Substitutions in a nanobody against gamma-glutamylcyclotransferase

An aspartate stands out on one helix of gamma-glutamylcyclotransferase, a negative charge among small, hydrophobic and positively charged neighbors. This helix and nearby loops form the site for the nanobody studied here. All structures and outcomes below are computed predictions, plausible but untested by experiment.

Target sequence: MRSSTSIESVFVFGSNLAGRHGKGAALWARRHRGAIYGRGVGPQGRAYAIPTKDRQLRVLPLAIIRGYVGDFLAYARLRAEQRFEVTPIGCGLAGYRPDQIAPMFAGAPANVILPDAFRALLASRP

Starting nanobody: QVQLVESGGGVVQAGGSLRLSCAASGSNVIINTMAWYRQAPGNVRRLVAAIFSRIDIKNYEDSVRGRFTISRDNAENTVSLQMNSLKPEDTAIYYCNVYYWSLVEEKSLESWGQGTQVTVSS

Modelled complex:
């Protein structure tokens, strides 16, 4: 197995603001990376939550998600010794397409590892 | 682009206090963090403290925890660093830093201040 699960790697997943972590990547993070029930934003265990839904599980507008992505990128910049593995946040139950989310990661620091689809979309930008 | 104006440096005796201030200005930007770094002679620039816009997290270098306090005035996009119980080891050039999203360039960017000298004499 590749060391993608090393102690340095942080799992970055899409969450709701209530921190329910009841399905998908959020549940996996709760079971395997120490994500904390009730904590909807930011670092927790060996994971980081980027909200894509509000406390009532309604999808957040893209502008709001961009703000949370920006906070994540700022957080990752200050932790150059850690690697952050980003899931396709917002592209599952929240229903956004990768071409709507990936641009938010433009300018990401080198320690932020994006999904292949996001990398491809950013590489095609002018 | 974000422009940064720093103030508050100077010379102070050990045990004294100083307050640094940095005002960020710019249009079409969304500020994510404001931070202070410092660089002592012969050393690399290192993070001192950072404060985030939307998450309730403040970061401090271990050597300043309990002595320095970072705070932010959201209305004026100003960050301050209150430095108490200063030691000669705190002598350095202190730089304001901002990490932000540019609405025009559509990417995350970083800006630095010019630096302000803090000298702590014994």
């Amino acid at each position: 197995m590749r060391s993608s699960t090393s102690i340095e790697s942080v799992f970055v997943f899409g969450s709701n603001l209530a921190g329910r972590h009841g399905k998908g990547a959020a549940l996996w993070a709760r079971r395997h990376r120490g994500a904390i029930y009730g904590r909807g934003v930011g670092p927790q265990g060996r994971a980081y939550a980027i909200p894509t839904k509000d406390r009532q599980l309604r999808v957040l507008p893209l502008a709001i998600i961009r703000g949370y992505v920006g906070d994540f990128l700022a957080y990752a910049r200050l932790r150059a010794e850690q690697r952050f593995e980003v899931t396709p946040i917002g592209c599952g139950l929240a229903g956004y397409r990768p071409d709507q989310i990936a641009p938010m990661f433009a300018g990401a620091p080198a320690n932020v590892i994006l999904p292949d689809a996001f990398r491809a979309l950013l590489a095609s930008r002018p | 682009q974000v422009q940064l104006v720093e103030s508050g440096g100077g010379v102070v005796q050990a045990g004294g206090s100083l307050r640094l201030s940095c005002a960020a200005s710019g249009s079409n930007v969304i500020i994510n963090t404001m931070a202070w770094y410092r660089q002592a002679p012969g050393n690399v620039r290192r993070l001192v403290a950072a404060i985030f816009s939307r998450i309730d997290i403040k970061n401090y270098e271990d050597s300043v925890r309990g002595r320095f306090t970072i705070s932010r005035d959201n209305a004026e996009n100003t960050v301050s660093l209150q430095m108490n119980s200063l030691k000669p080891e705190d002598t350095a050039i202190y730089y304001c830093n901002v990490y932000y999203w540019s609405l025009v360039e559509e990417k995350s960017l970083e800006s630095w201040g010019q630096g302000t000298q803090v000298t702590v004499s014994s």

Numbering runs sequentially along each chain, without an antibody scheme. The nanobody's CDR2 loop meets the aspartate, Asp71, while CDR3 spans the target's Arg66, Arg77 and Ala106. Every substitution is in the nanobody, and each candidate is compared with the baseline, the best design so far.

The first candidate, R54D, replaces a CDR2 arginine that lies against target Gly67 and forms a salt bridge with Asp71. It is predicted to destabilize the complex greatly. The nanobody can no longer be placed reliably, probably because the new carboxylate repels Asp71.

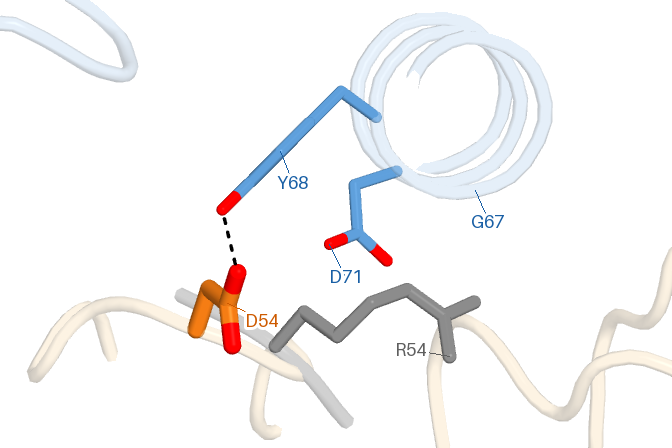
R54D beside target Gly67, Tyr68 and Asp71, with the old side chain gray, the new one orange and target residues blue. Dashes in these pictures mark polar contacts in a single prediction; the text follows the consensus of the predictions, so the two can differ.

F52M+Y99M exchanges two aromatic rings: Phe52 in CDR2 touches target Ala74, Tyr75 and Leu78, and Tyr99 in CDR3 touches Leu73, Ala74 and Arg77. Strong destabilization is predicted. Met52 loses Ala74 and Leu78, Met99 trades Leu73 for Leu78, and nanobody Glu110 loses its salt bridge to Arg77. Flexible chains may cover this helix less well than rings.

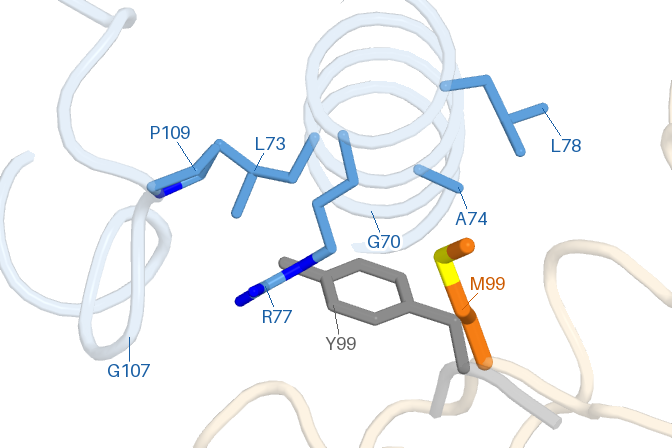
Y99M near target Leu73, Ala74, Arg77 and Leu78.

N32L+F52N alters the same Phe52 along with Asn32, a CDR1 residue resting on target Gly70. The complex is predicted to be far less stable, and no dependable arrangement emerges. A polar amide may suit the hydrophobic patch poorly, though either substitution could be responsible.

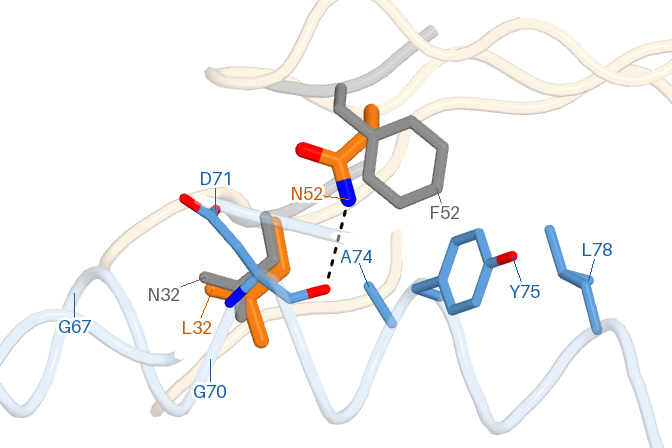
N32L+F52N near target Gly70, Ala74, Tyr75 and Leu78.

Y99W+W101P enlarges the ring over target Leu73, Ala74 and Arg77 and replaces the CDR3 tryptophan lying on Arg66 and Met104. This is predicted to destabilize the complex severely. Trp99 keeps those neighbors and adds Gly70, but Pro101 makes no lasting contact, and nanobody Glu106 loses its salt bridge to target Arg125. Proline may both remove packing surface and distort the loop.

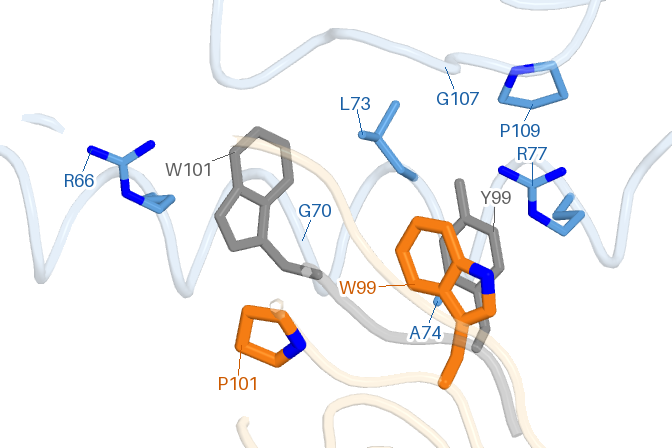
Y99W+W101P near target Arg66, Leu73 and Arg77.

Y99F+L103F removes the hydroxyl from that same ring and replaces a CDR3 leucine that only grazes target Arg66. The pair is predicted to stabilize the complex and becomes the baseline. Phe99 retains the tyrosine's contacts and Phe103 settles against Arg66, although nanobody Arg54 loses its salt bridge. Better hydrophobic packing at either position could explain the gain.

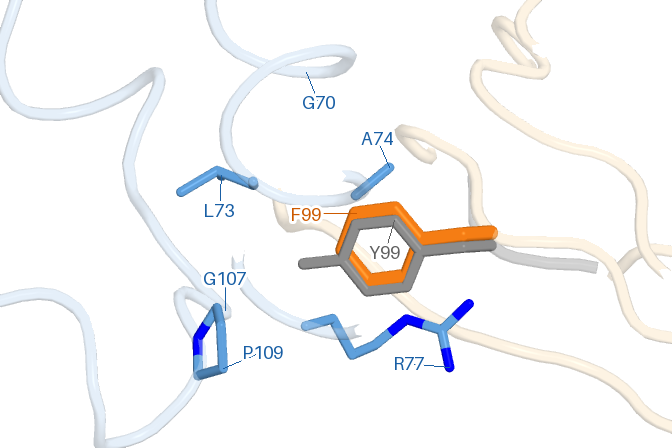
Y99F near target Leu73, Ala74 and Arg77.

F52I puts a branched chain in place of the ring on target Ala74, Tyr75 and Leu78. The prediction is a less stable complex. Ile52 touches Asp71 and Tyr75 but misses Ala74 and Leu78, suggesting that shape matters here as well as hydrophobicity.

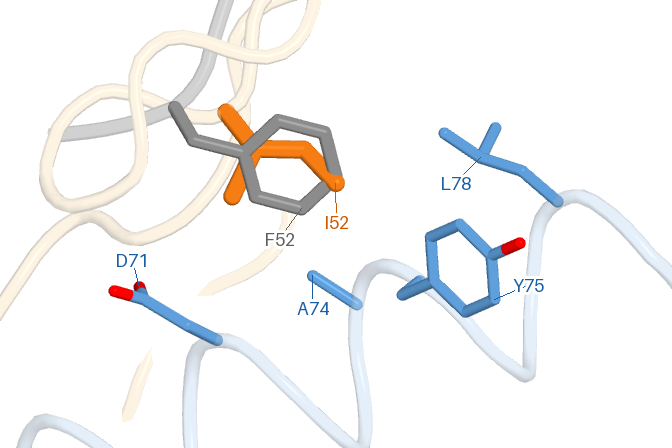
F52I near target Asp71, Ala74, Tyr75 and Leu78.

F52Y+S108D adds a hydroxyl to that ring and changes CDR3's Ser108, whose backbone hydrogen bonds to the backbone of target Ala106. A large loss of stability is predicted. Tyr52 keeps Ala74 and Tyr75, but Asp108 loses the backbone bond, and nanobody Phe99, Trp101 and Phe103 each shed packing. The pattern suggests a displaced CDR3.

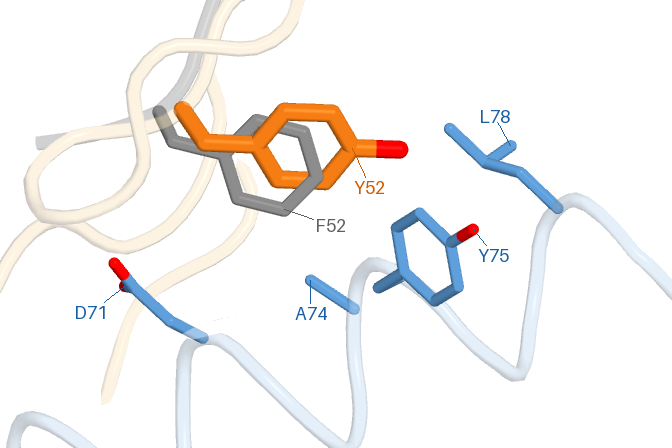
F52Y near target Ala74, Tyr75 and Leu78.

In CDR2, R54Q+I55F replaces the arginine against target Gly67 and Asp71 and an isoleucine against Val41. Together they are predicted to destabilize the complex greatly. Gln54 touches Tyr68 and hydrogen bonds through its backbone to Asp71, while Phe55 touches Val41 and Asp71. These contacts do not explain the loss.

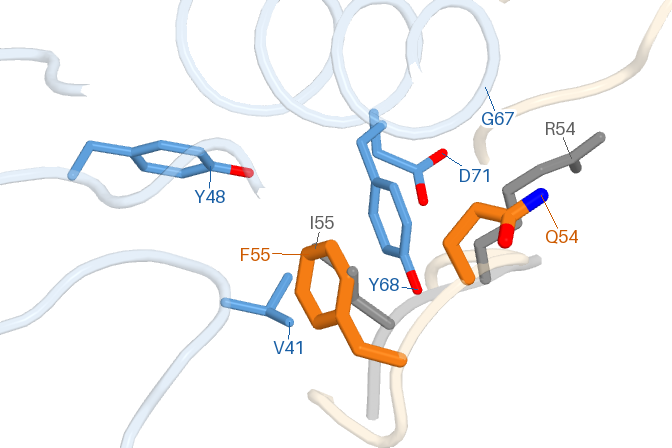
R54Q+I55F near target Val41, Tyr68 and Asp71.

N97T+S108E changes Asn97, which hydrogen bonds to target Arg77, and Ser108, the backbone partner of Ala106. Predicted stability falls sharply. Both bonds vanish, and Glu108 lies on target Leu73 while nanobody Phe99 leaves it. New backbone bonds from CDR2 to Asp71 apparently cannot compensate.

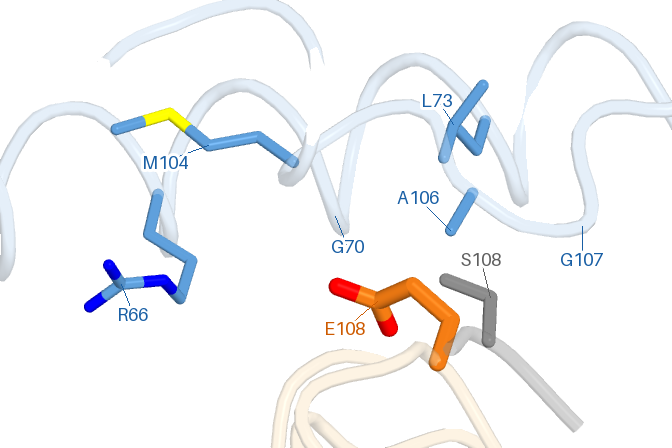
S108E near target Leu73, Met104 and Ala106.

R54H+I57L replaces the arginine on target Gly67 and Asp71 and an isoleucine on Pro43. This candidate is predicted to stabilize the complex and is carried forward. His54 hydrogen bonds to Asp71 and the Gly67 backbone and touches Tyr68, while Leu57 moves to Tyr75. The backbone of nanobody Ile55 also bonds to Asp71. CDR2 seems better seated, though the credit cannot be divided.

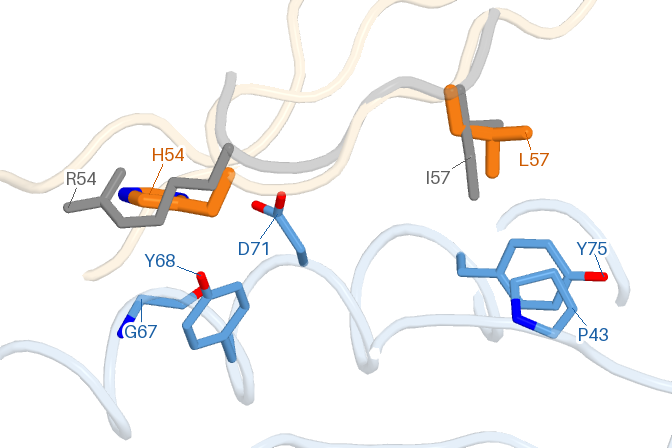
R54H+I57L near target Pro43, Gly67, Asp71 and Tyr75.

T33E+H54N alters a CDR1 threonine on target Ala74 and the histidine bonded to Gly67 and Asp71. The complex is predicted to be much less stable, with no trustworthy placement of the nanobody. One possible cause is the cost of burying a charge beside Ala74.

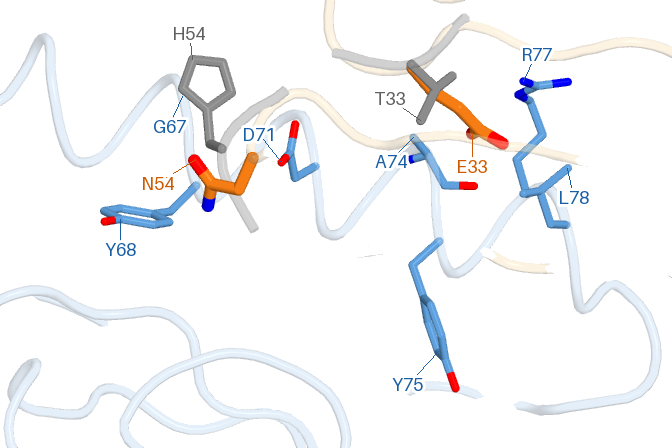
T33E+H54N, laid onto the baseline's pose, near target Gly67, Asp71 and Ala74.

W101F+S108T shrinks the ring touching target Arg66, Met104 and Ala106 and adds a methyl group to the serine paired with Ala106. It is predicted to destabilize the complex strongly. Thr108 preserves the backbone bond, but Phe101 reaches only Arg66, so lost ring surface is a plausible cause.

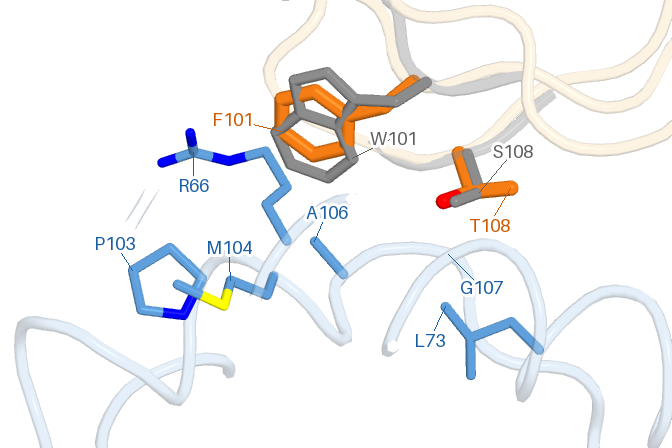
W101F+S108T near target Arg66, Met104 and Ala106.

T33M lengthens the side chain resting on target Ala74. Predicted to stabilize the complex, it joins the baseline. Met33 keeps Ala74 and also reaches Leu78, probably burying more of the helix's hydrophobic face.

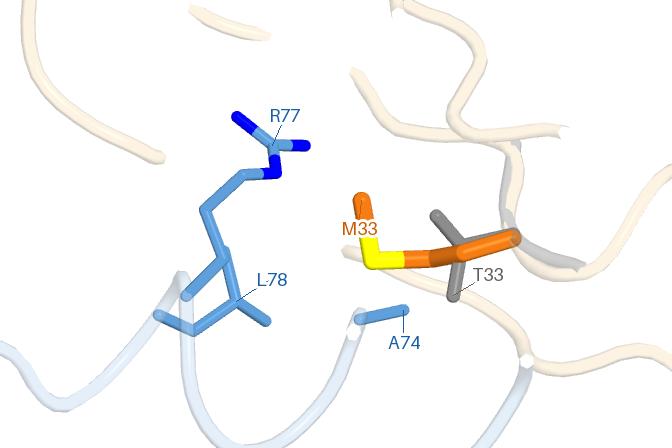
T33M near target Ala74, Arg77 and Leu78.

F103V removes the ring lying against target Arg66. Predicted stability is about the same, and the baseline keeps Phe103. Val103 has no persistent contact, so this packing seems to add little. That hints that Y99F mattered more in the earlier pair.

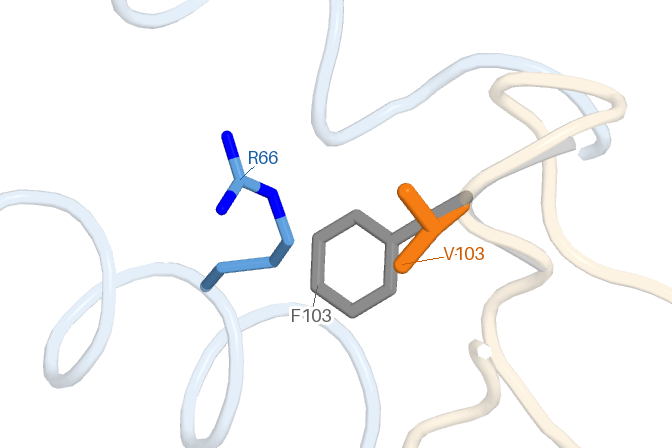
F103V beside target Arg66.

H54N+K107R replaces the histidine bonded to target Gly67 and Asp71 and a CDR3 lysine touching Ala106. The complex is predicted to be about as stable, so the baseline stands. Both new residues reproduce the old contacts. Asparagine appears able to stand in for histidine, which points toward T33E as the problem in T33E+H54N.

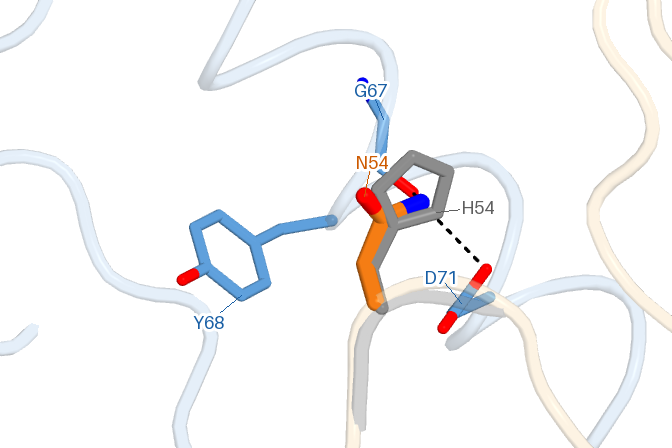
H54N near target Gly67, Tyr68 and Asp71.

M33T+F99Y restores the starting residues where methionine touches target Ala74 and Leu78 and phenylalanine touches Leu73, Ala74 and Arg77. The reversal is predicted to destabilize the complex. Tyr99 keeps the same neighbors, while Thr33 falls short of Leu78. That loss could account for the result, leaving the hydroxyl's effect unresolved.

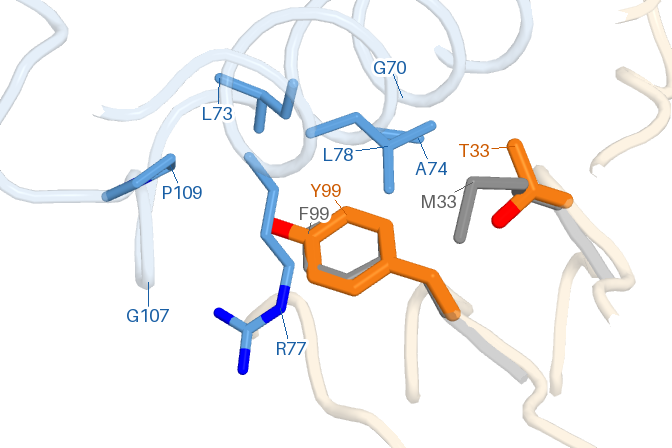
M33T+F99Y near target Leu73, Ala74, Arg77 and Leu78.

F52Y+F103M changes the ring now on target Ala74 and Tyr75 and the ring on Arg66. The prediction is essentially unchanged stability, and neither is adopted. Tyr52 holds the same contacts, Met103 leaves Arg66, and nanobody Asn59 gains a hydrogen bond to target Arg79. Tyrosine seems tolerated, making S108D the likelier culprit in F52Y+S108D.

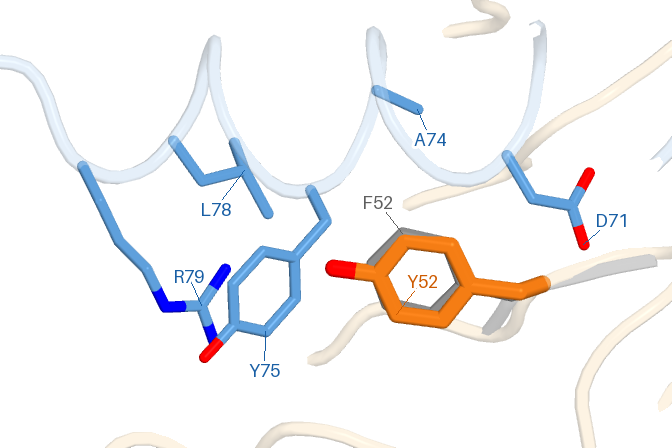
F52Y near target Ala74, Tyr75 and Arg79.

The best design carries T33M+R54H+I57L+Y99F+L103F and is predicted, with a confidently modelled interface, to form a far more stable complex than the starting nanobody.

Final nanobody: QVQLVESGGGVVQAGGSLRLSCAASGSNVIINMMAWYRQAPGNVRRLVAAIFSHIDLKNYEDSVRGRFTISRDNAENTVSLQMNSLKPEDTAIYYCNVFYWSFVEEKSLESWGQGTQVTVSS

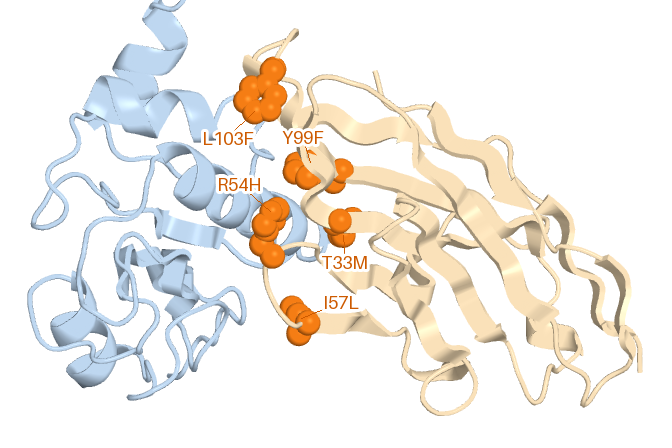
The final complex, with the target pale blue, the nanobody pale orange and side chains that differ from the start as orange spheres.

The predictions favor a binder that surrounds target Asp71 with hydrogen bonds and covers the adjoining hydrophobic face. On the nanobody, the polar work falls to Asn32, the CDR2 backbone and a compact hydrogen-bonding residue at 54, histidine or apparently asparagine. A salt bridge there seems unnecessary. Methionine at 33 and aromatic rings at 52 and 99 suit the surface formed by target Leu73, Ala74, Tyr75 and Leu78.

In CDR3, the predictions favor keeping Trp101 against target Arg66 and Met104, Ser108 paired with Ala106, and Asn97 and Glu110 engaging Arg77. Nanobody position 103 is permissive. They disfavor aspartate at 54 and loss of the ring at 52 and, on the weaker evidence of paired substitutions, acidic side chains at 33 or 108 and smaller ones at 101.